Student: The target is a fungal triacylglycerol lipase, and the site mixes aromatic and aliphatic side chains with charged and polar ones. How can a binder cover the greasy parts without leaving polar groups short of partners?

The target sequence is: MATKMAPVLAISIENQSRFDEMYAPLLTVIKSKTEFQQTEDATSALRLLSQRPPPSTVLITDQALTLPENAAVWTAVLNYVAGGGTVVIMGFFSSFVLPDNIKPFFTRAGLPWARGTYQRTTLTINKAAAAAAGVNIQKLPQNYSQKALFVSNVAAEDMLYRTDDNSVLESRVFAPESAHVPGETAVALAKVGAGRIGYVGDVNAEDGSHAVVLAICGLL

The starting design, a 68-residue minibinder, is: MTKEELIERLKEIEGGNISKEELLELSDIFDGVFGYPGLGAIFKMLDDDIISVDEAISMLLEIVKRYE

Tutor: All the structures and outcomes here come from a prediction model, so real binding may differ. At the start, the binder's helix 3 lies against the target's F92, S95, F96 and Y118. Its helix 2 reaches the target's K147, R172 and V173, while helix 4 meets R18 and the stretch from F96 to P99.

Student: The first round is G40A, in the binder's helix 3. What happens?

Tutor: It is predicted to be beneficial, and joins the working design. Alanine, like the glycine before it, only grazes the target's Y118, V203 and N204, and the binder's D28 loses a hydrogen bond to the R172 backbone. Contacts don't explain the gain; alanine may simply steady the helix better than flexible glycine.

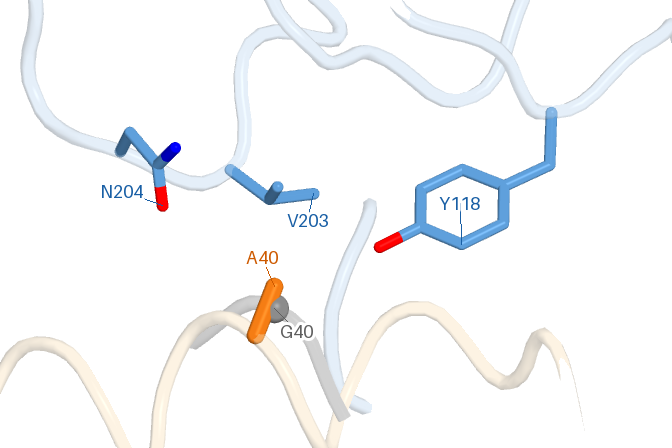
G40A near the target's Y118, V203 and N204, with the old side chain gray, the new one orange and target residues blue. These views use one predicted model apiece and draw its polar contacts as dashes; only those that persist from model to model count as bonds in the text.

Student: What about A41E, next door?

Tutor: Predicted binding is reduced, so alanine stays. It rests against the target's F96, whereas glutamate also reaches M22, F92, S95 and V203 and hydrogen-bonds to S95. Burying a charge among mostly nonpolar groups probably costs more than the extra contact repays.

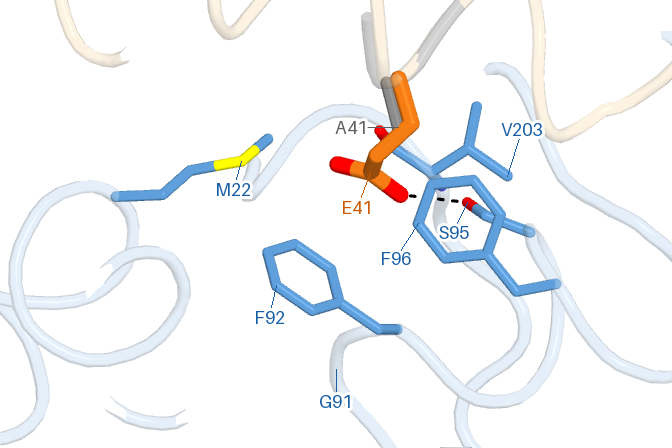
A41E among the target's M22, F92, S95, F96 and V203.

Student: And Y67F, in helix 4?

Tutor: That is predicted to be neutral, and is not kept. Tyrosine leans on the target's P99, while phenylalanine finds no lasting partner. The binder's I63 and R66 also slip off F96 and L98, which suggests this edge of the interface is forgiving.

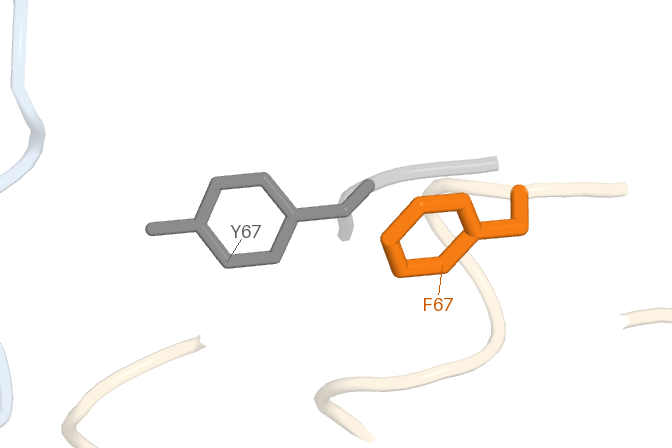
Y67F, with the old binder laid onto the new pose and no target residue near enough to draw.

Student: D31K reverses a charge in helix 2. How does it fare?

Tutor: It is predicted to be harmful, so D31 remains. Aspartate forms a salt bridge with the target's K147, and lysine holds no stable contact at all. An attraction has likely become a repulsion.

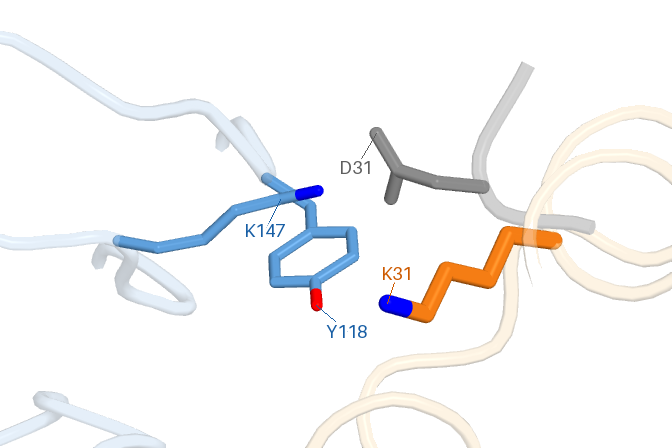
D31K beside the target's Y118 and K147.

Student: What does G32N do, one position along?

Tutor: It leaves predicted binding unchanged, and the working design keeps glycine. Asparagine settles against the target's V173 and F174, which glycine only skims. The binder's D31 gains a hydrogen bond to Y118, while D28 loses touch with V173. A polar amide may have little to gain from two nonpolar neighbours.

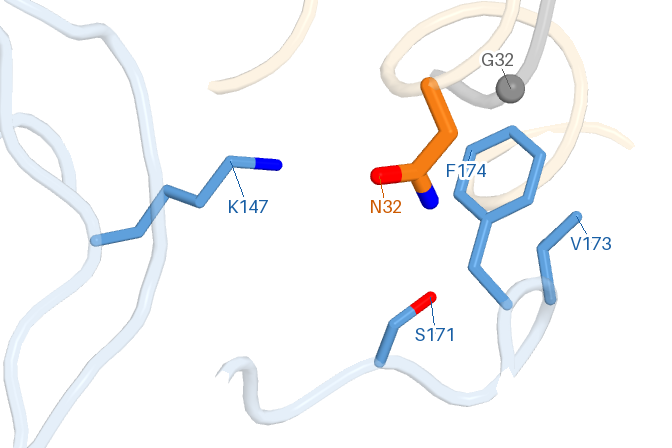
G32N with the target's K147, S171, V173 and F174.

Student: Staying in helix 2, what of D28W?

Tutor: The mutation is predicted to be harmless, but is not adopted. Tryptophan lies against the target's R172 and V173, just as aspartate does. Since such different side chains fare alike, this position seems to select for little.

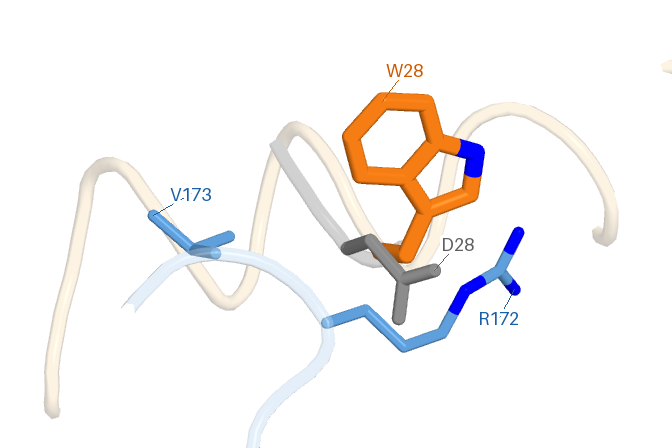
D28W against the target's R172 and V173.

Student: Next is Y36S, in the loop leading into helix 3.

Tutor: The prediction is neutral, so tyrosine stays. Both residues merely brush the target's Y118, and elsewhere the binder's Y67 leaves P99. The aromatic ring at 36 apparently contributes little.

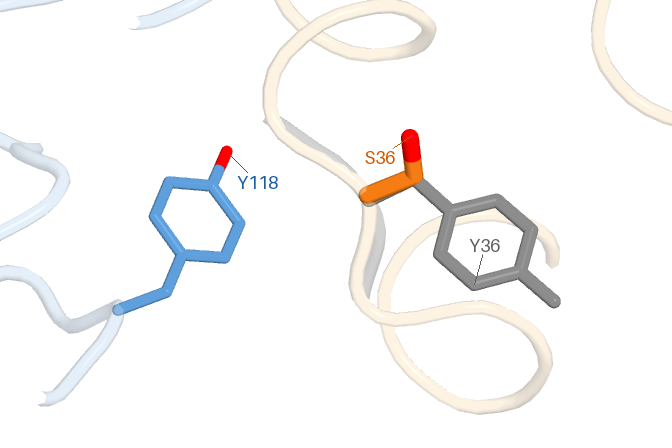
Y36S near the target's Y118.

Student: And P37M, at the start of helix 3?

Tutor: Predicted binding is sharply reduced, and proline is retained. Methionine touches the same target residues, S95, Y118 and L149, so the contacts alone don't account for it. Proline's compact, rigid ring may fit this spot and set up the helix in a way a long, flexible chain cannot.

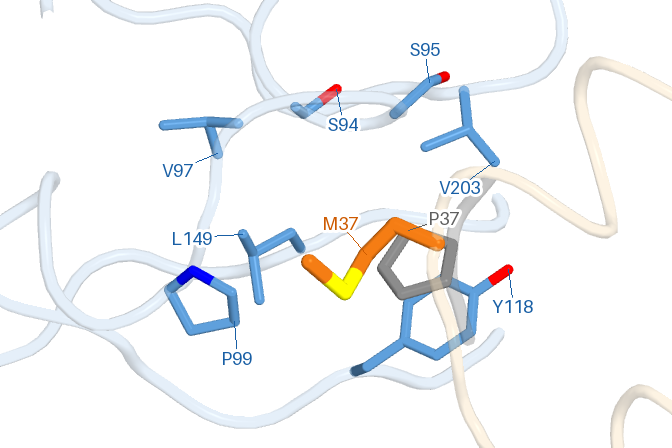
P37M among target residues including S95, Y118 and L149.

Student: Back at position 41, how does A41S do?

Tutor: This one is predicted to be helpful, and the working design becomes G40A+A41S. Serine trades alanine's contact with the target's F96 for hydrogen bonds to S95 and the backbone of V203. Glutamate also bonds to S95, so the likely advantage is satisfying polar groups with a small, uncharged side chain.

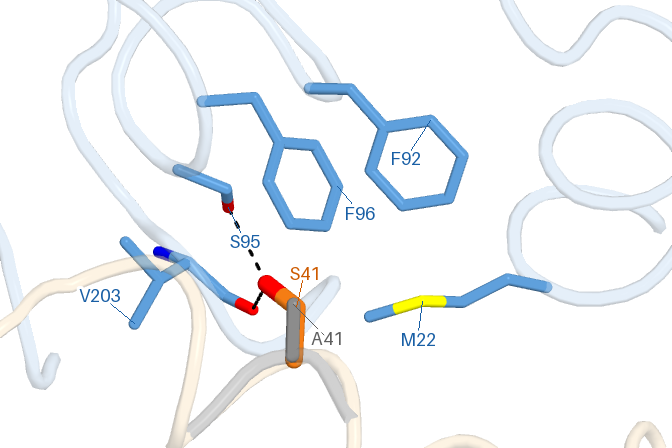
A41S with the target's M22, F92, S95, F96 and V203.

Student: What about I51V, in the loop after helix 3?

Tutor: Predicted binding is unchanged, and isoleucine stays. Either side chain rests on the target's R18, so the extra carbon seems dispensable.

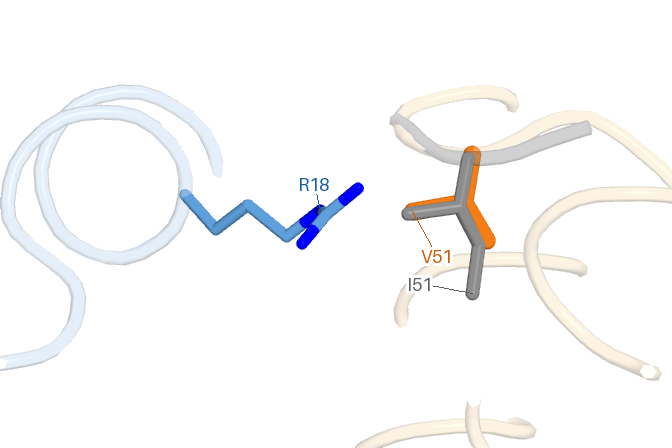
I51V beside the target's R18.

Student: What comes of Y36D?

Tutor: It is predicted to be beneficial, making the working design Y36D+G40A+A41S. Tyrosine skims the target's Y118, and aspartate only skims Y118 and S95. Meanwhile the binder's D28 loses a salt bridge to R172 and Y67 leaves P99, so contacts give no explanation. Aspartate might cap the start of helix 3 or suit the nearby positive charges. Serine's neutral result hints that shrinking the residue is not enough.

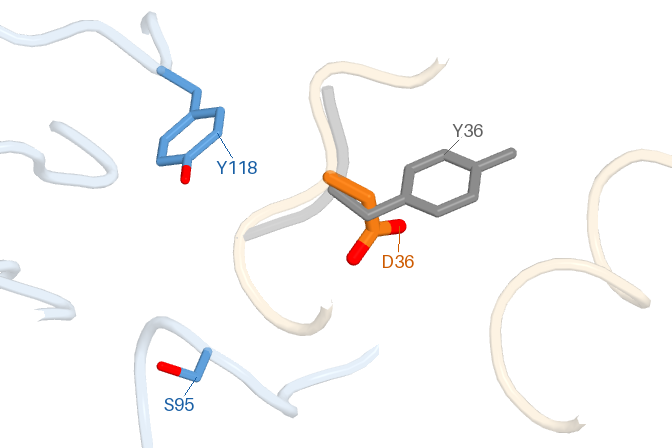
Y36D near the target's S95 and Y118.

Student: How about K44E, further along helix 3?

Tutor: That is predicted to be deleterious, so lysine is kept. It lies across the target's M22 and N204, whereas glutamate holds only M22. The binder's D28 regains its salt bridge to R172, without rescuing the result. Lysine's reach, its positive charge or both may matter here.

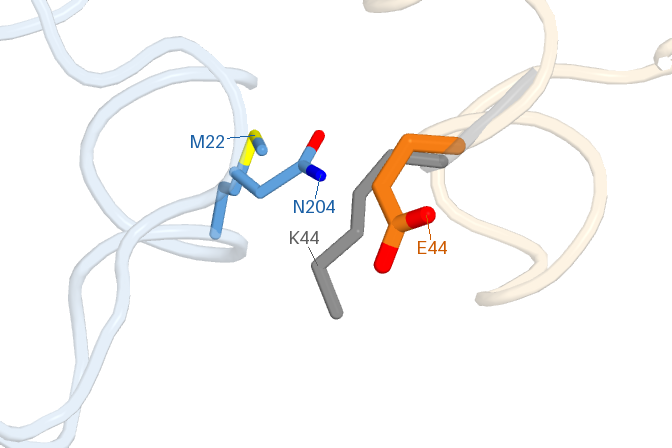
K44E with the target's M22 and N204.

Student: And A40S?

Tutor: Predicted binding stays level, and A40 remains. Serine adds a hydrogen bond to the target's N204, which alanine hardly reaches, and the D28 salt bridge appears here too. Perhaps the new bond only offsets serine's weaker preference for a helix.

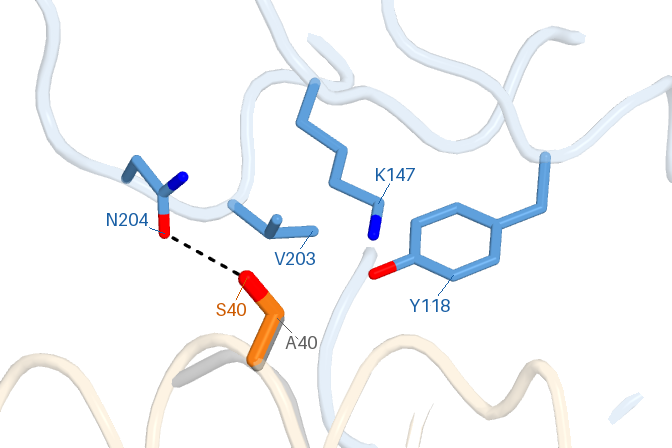
A40S among the target's Y118, K147, V203 and N204.

Student: What does D36W give?

Tutor: It is predicted to be strongly harmful, and aspartate stays. Tryptophan gives up the faint contact with the target's S95 and only grazes Y118, although the binder's D28 and Y67 recover R172 and P99. Whatever aspartate offers is gone, and the bulky ring may fit the loop poorly, even though tyrosine does as well as serine there.

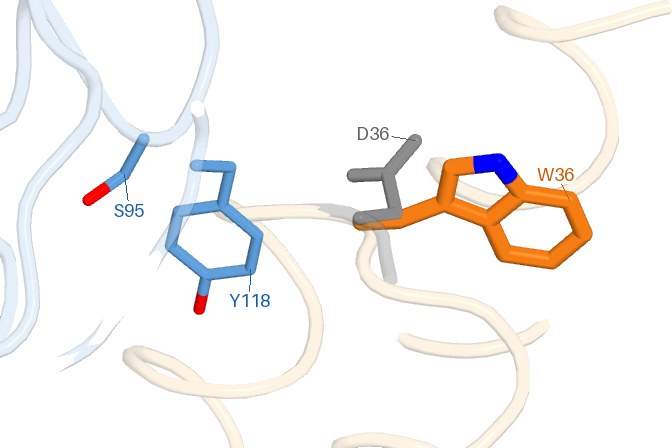
D36W near the target's S95 and Y118.

Student: In helix 4, what about E55D?

Tutor: The change is predicted to be neutral, and is not carried forward. Glutamate forms a salt bridge with the target's R18, which the shorter aspartate scarcely reaches. Either that bridge is worth little, or the returning one between the binder's D28 and R172 makes up for it.

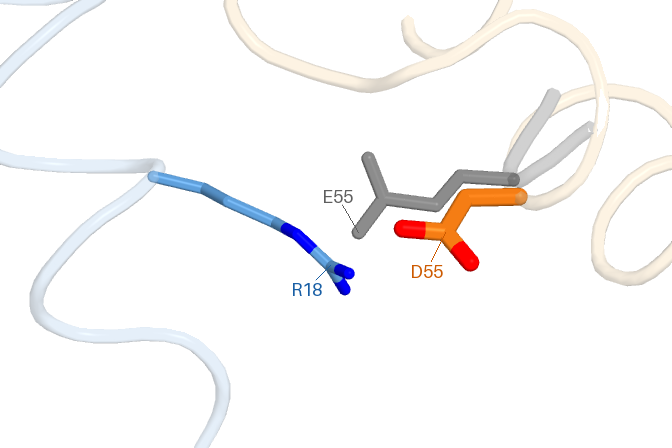
E55D beside the target's R18.

Student: And P37E?

Tutor: Predicted binding is greatly reduced, so proline stays. Glutamate keeps the contacts with the target's S95, Y118 and L149 and adds a salt bridge to R115, while D28 again pairs with R172. With both a nonpolar and a charged replacement faring so badly, proline's own shape and rigidity are the likely requirement.

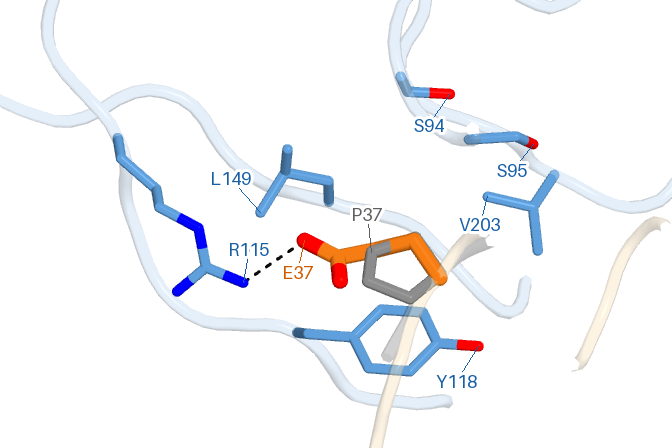
P37E among target residues including S95, R115, Y118 and L149.

Student: Which design comes out best overall?

Tutor: Y36D+G40A+A41S, which has a confidently modelled interface and much improved predicted binding over the start.

Its sequence is: MTKEELIERLKEIEGGNISKEELLELSDIFDGVFGDPGLASIFKMLDDDIISVDEAISMLLEIVKRYE

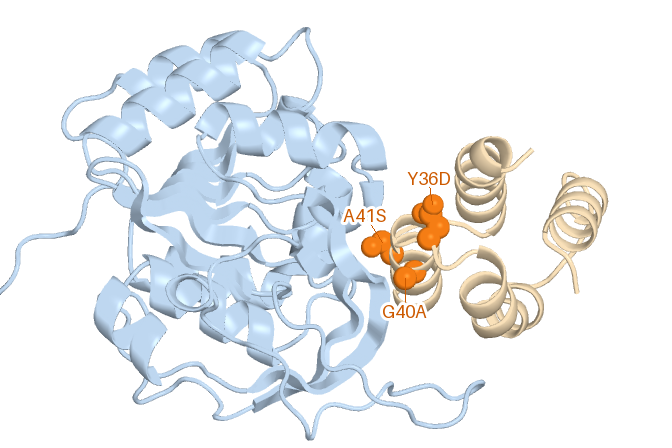
The whole final complex, with the target pale blue, the binder pale orange and side chains that differ from the start as orange spheres.

Student: So what does this target want from a binder?

Tutor: The predictions favor an interface built around the binder's helix 3. They call for proline at 37 against the target's S95, Y118 and L149, and a small hydroxyl at 41 bonding to S95 and the V203 backbone. Alanine or serine suits 40, and lysine at 44 spans M22 and N204. Aspartate is preferred at 31, opposite K147, and at 36, for less clear reasons.

The binder's G38 also makes a backbone hydrogen bond with S95, I42 and I63 cover F96, and M45 meets R18 and F92, though no round tests these. Positions 28, 32, 51, 55 and 67 tolerate the mutations tried.

The predictions argue against replacing P37, reversing the charge at 31 or 44, and placing glutamate at 41 or tryptophan at 36. Added contacts alone do not reliably improve predicted binding here; the side chain's size, charge and effect on the backbone appear to matter more.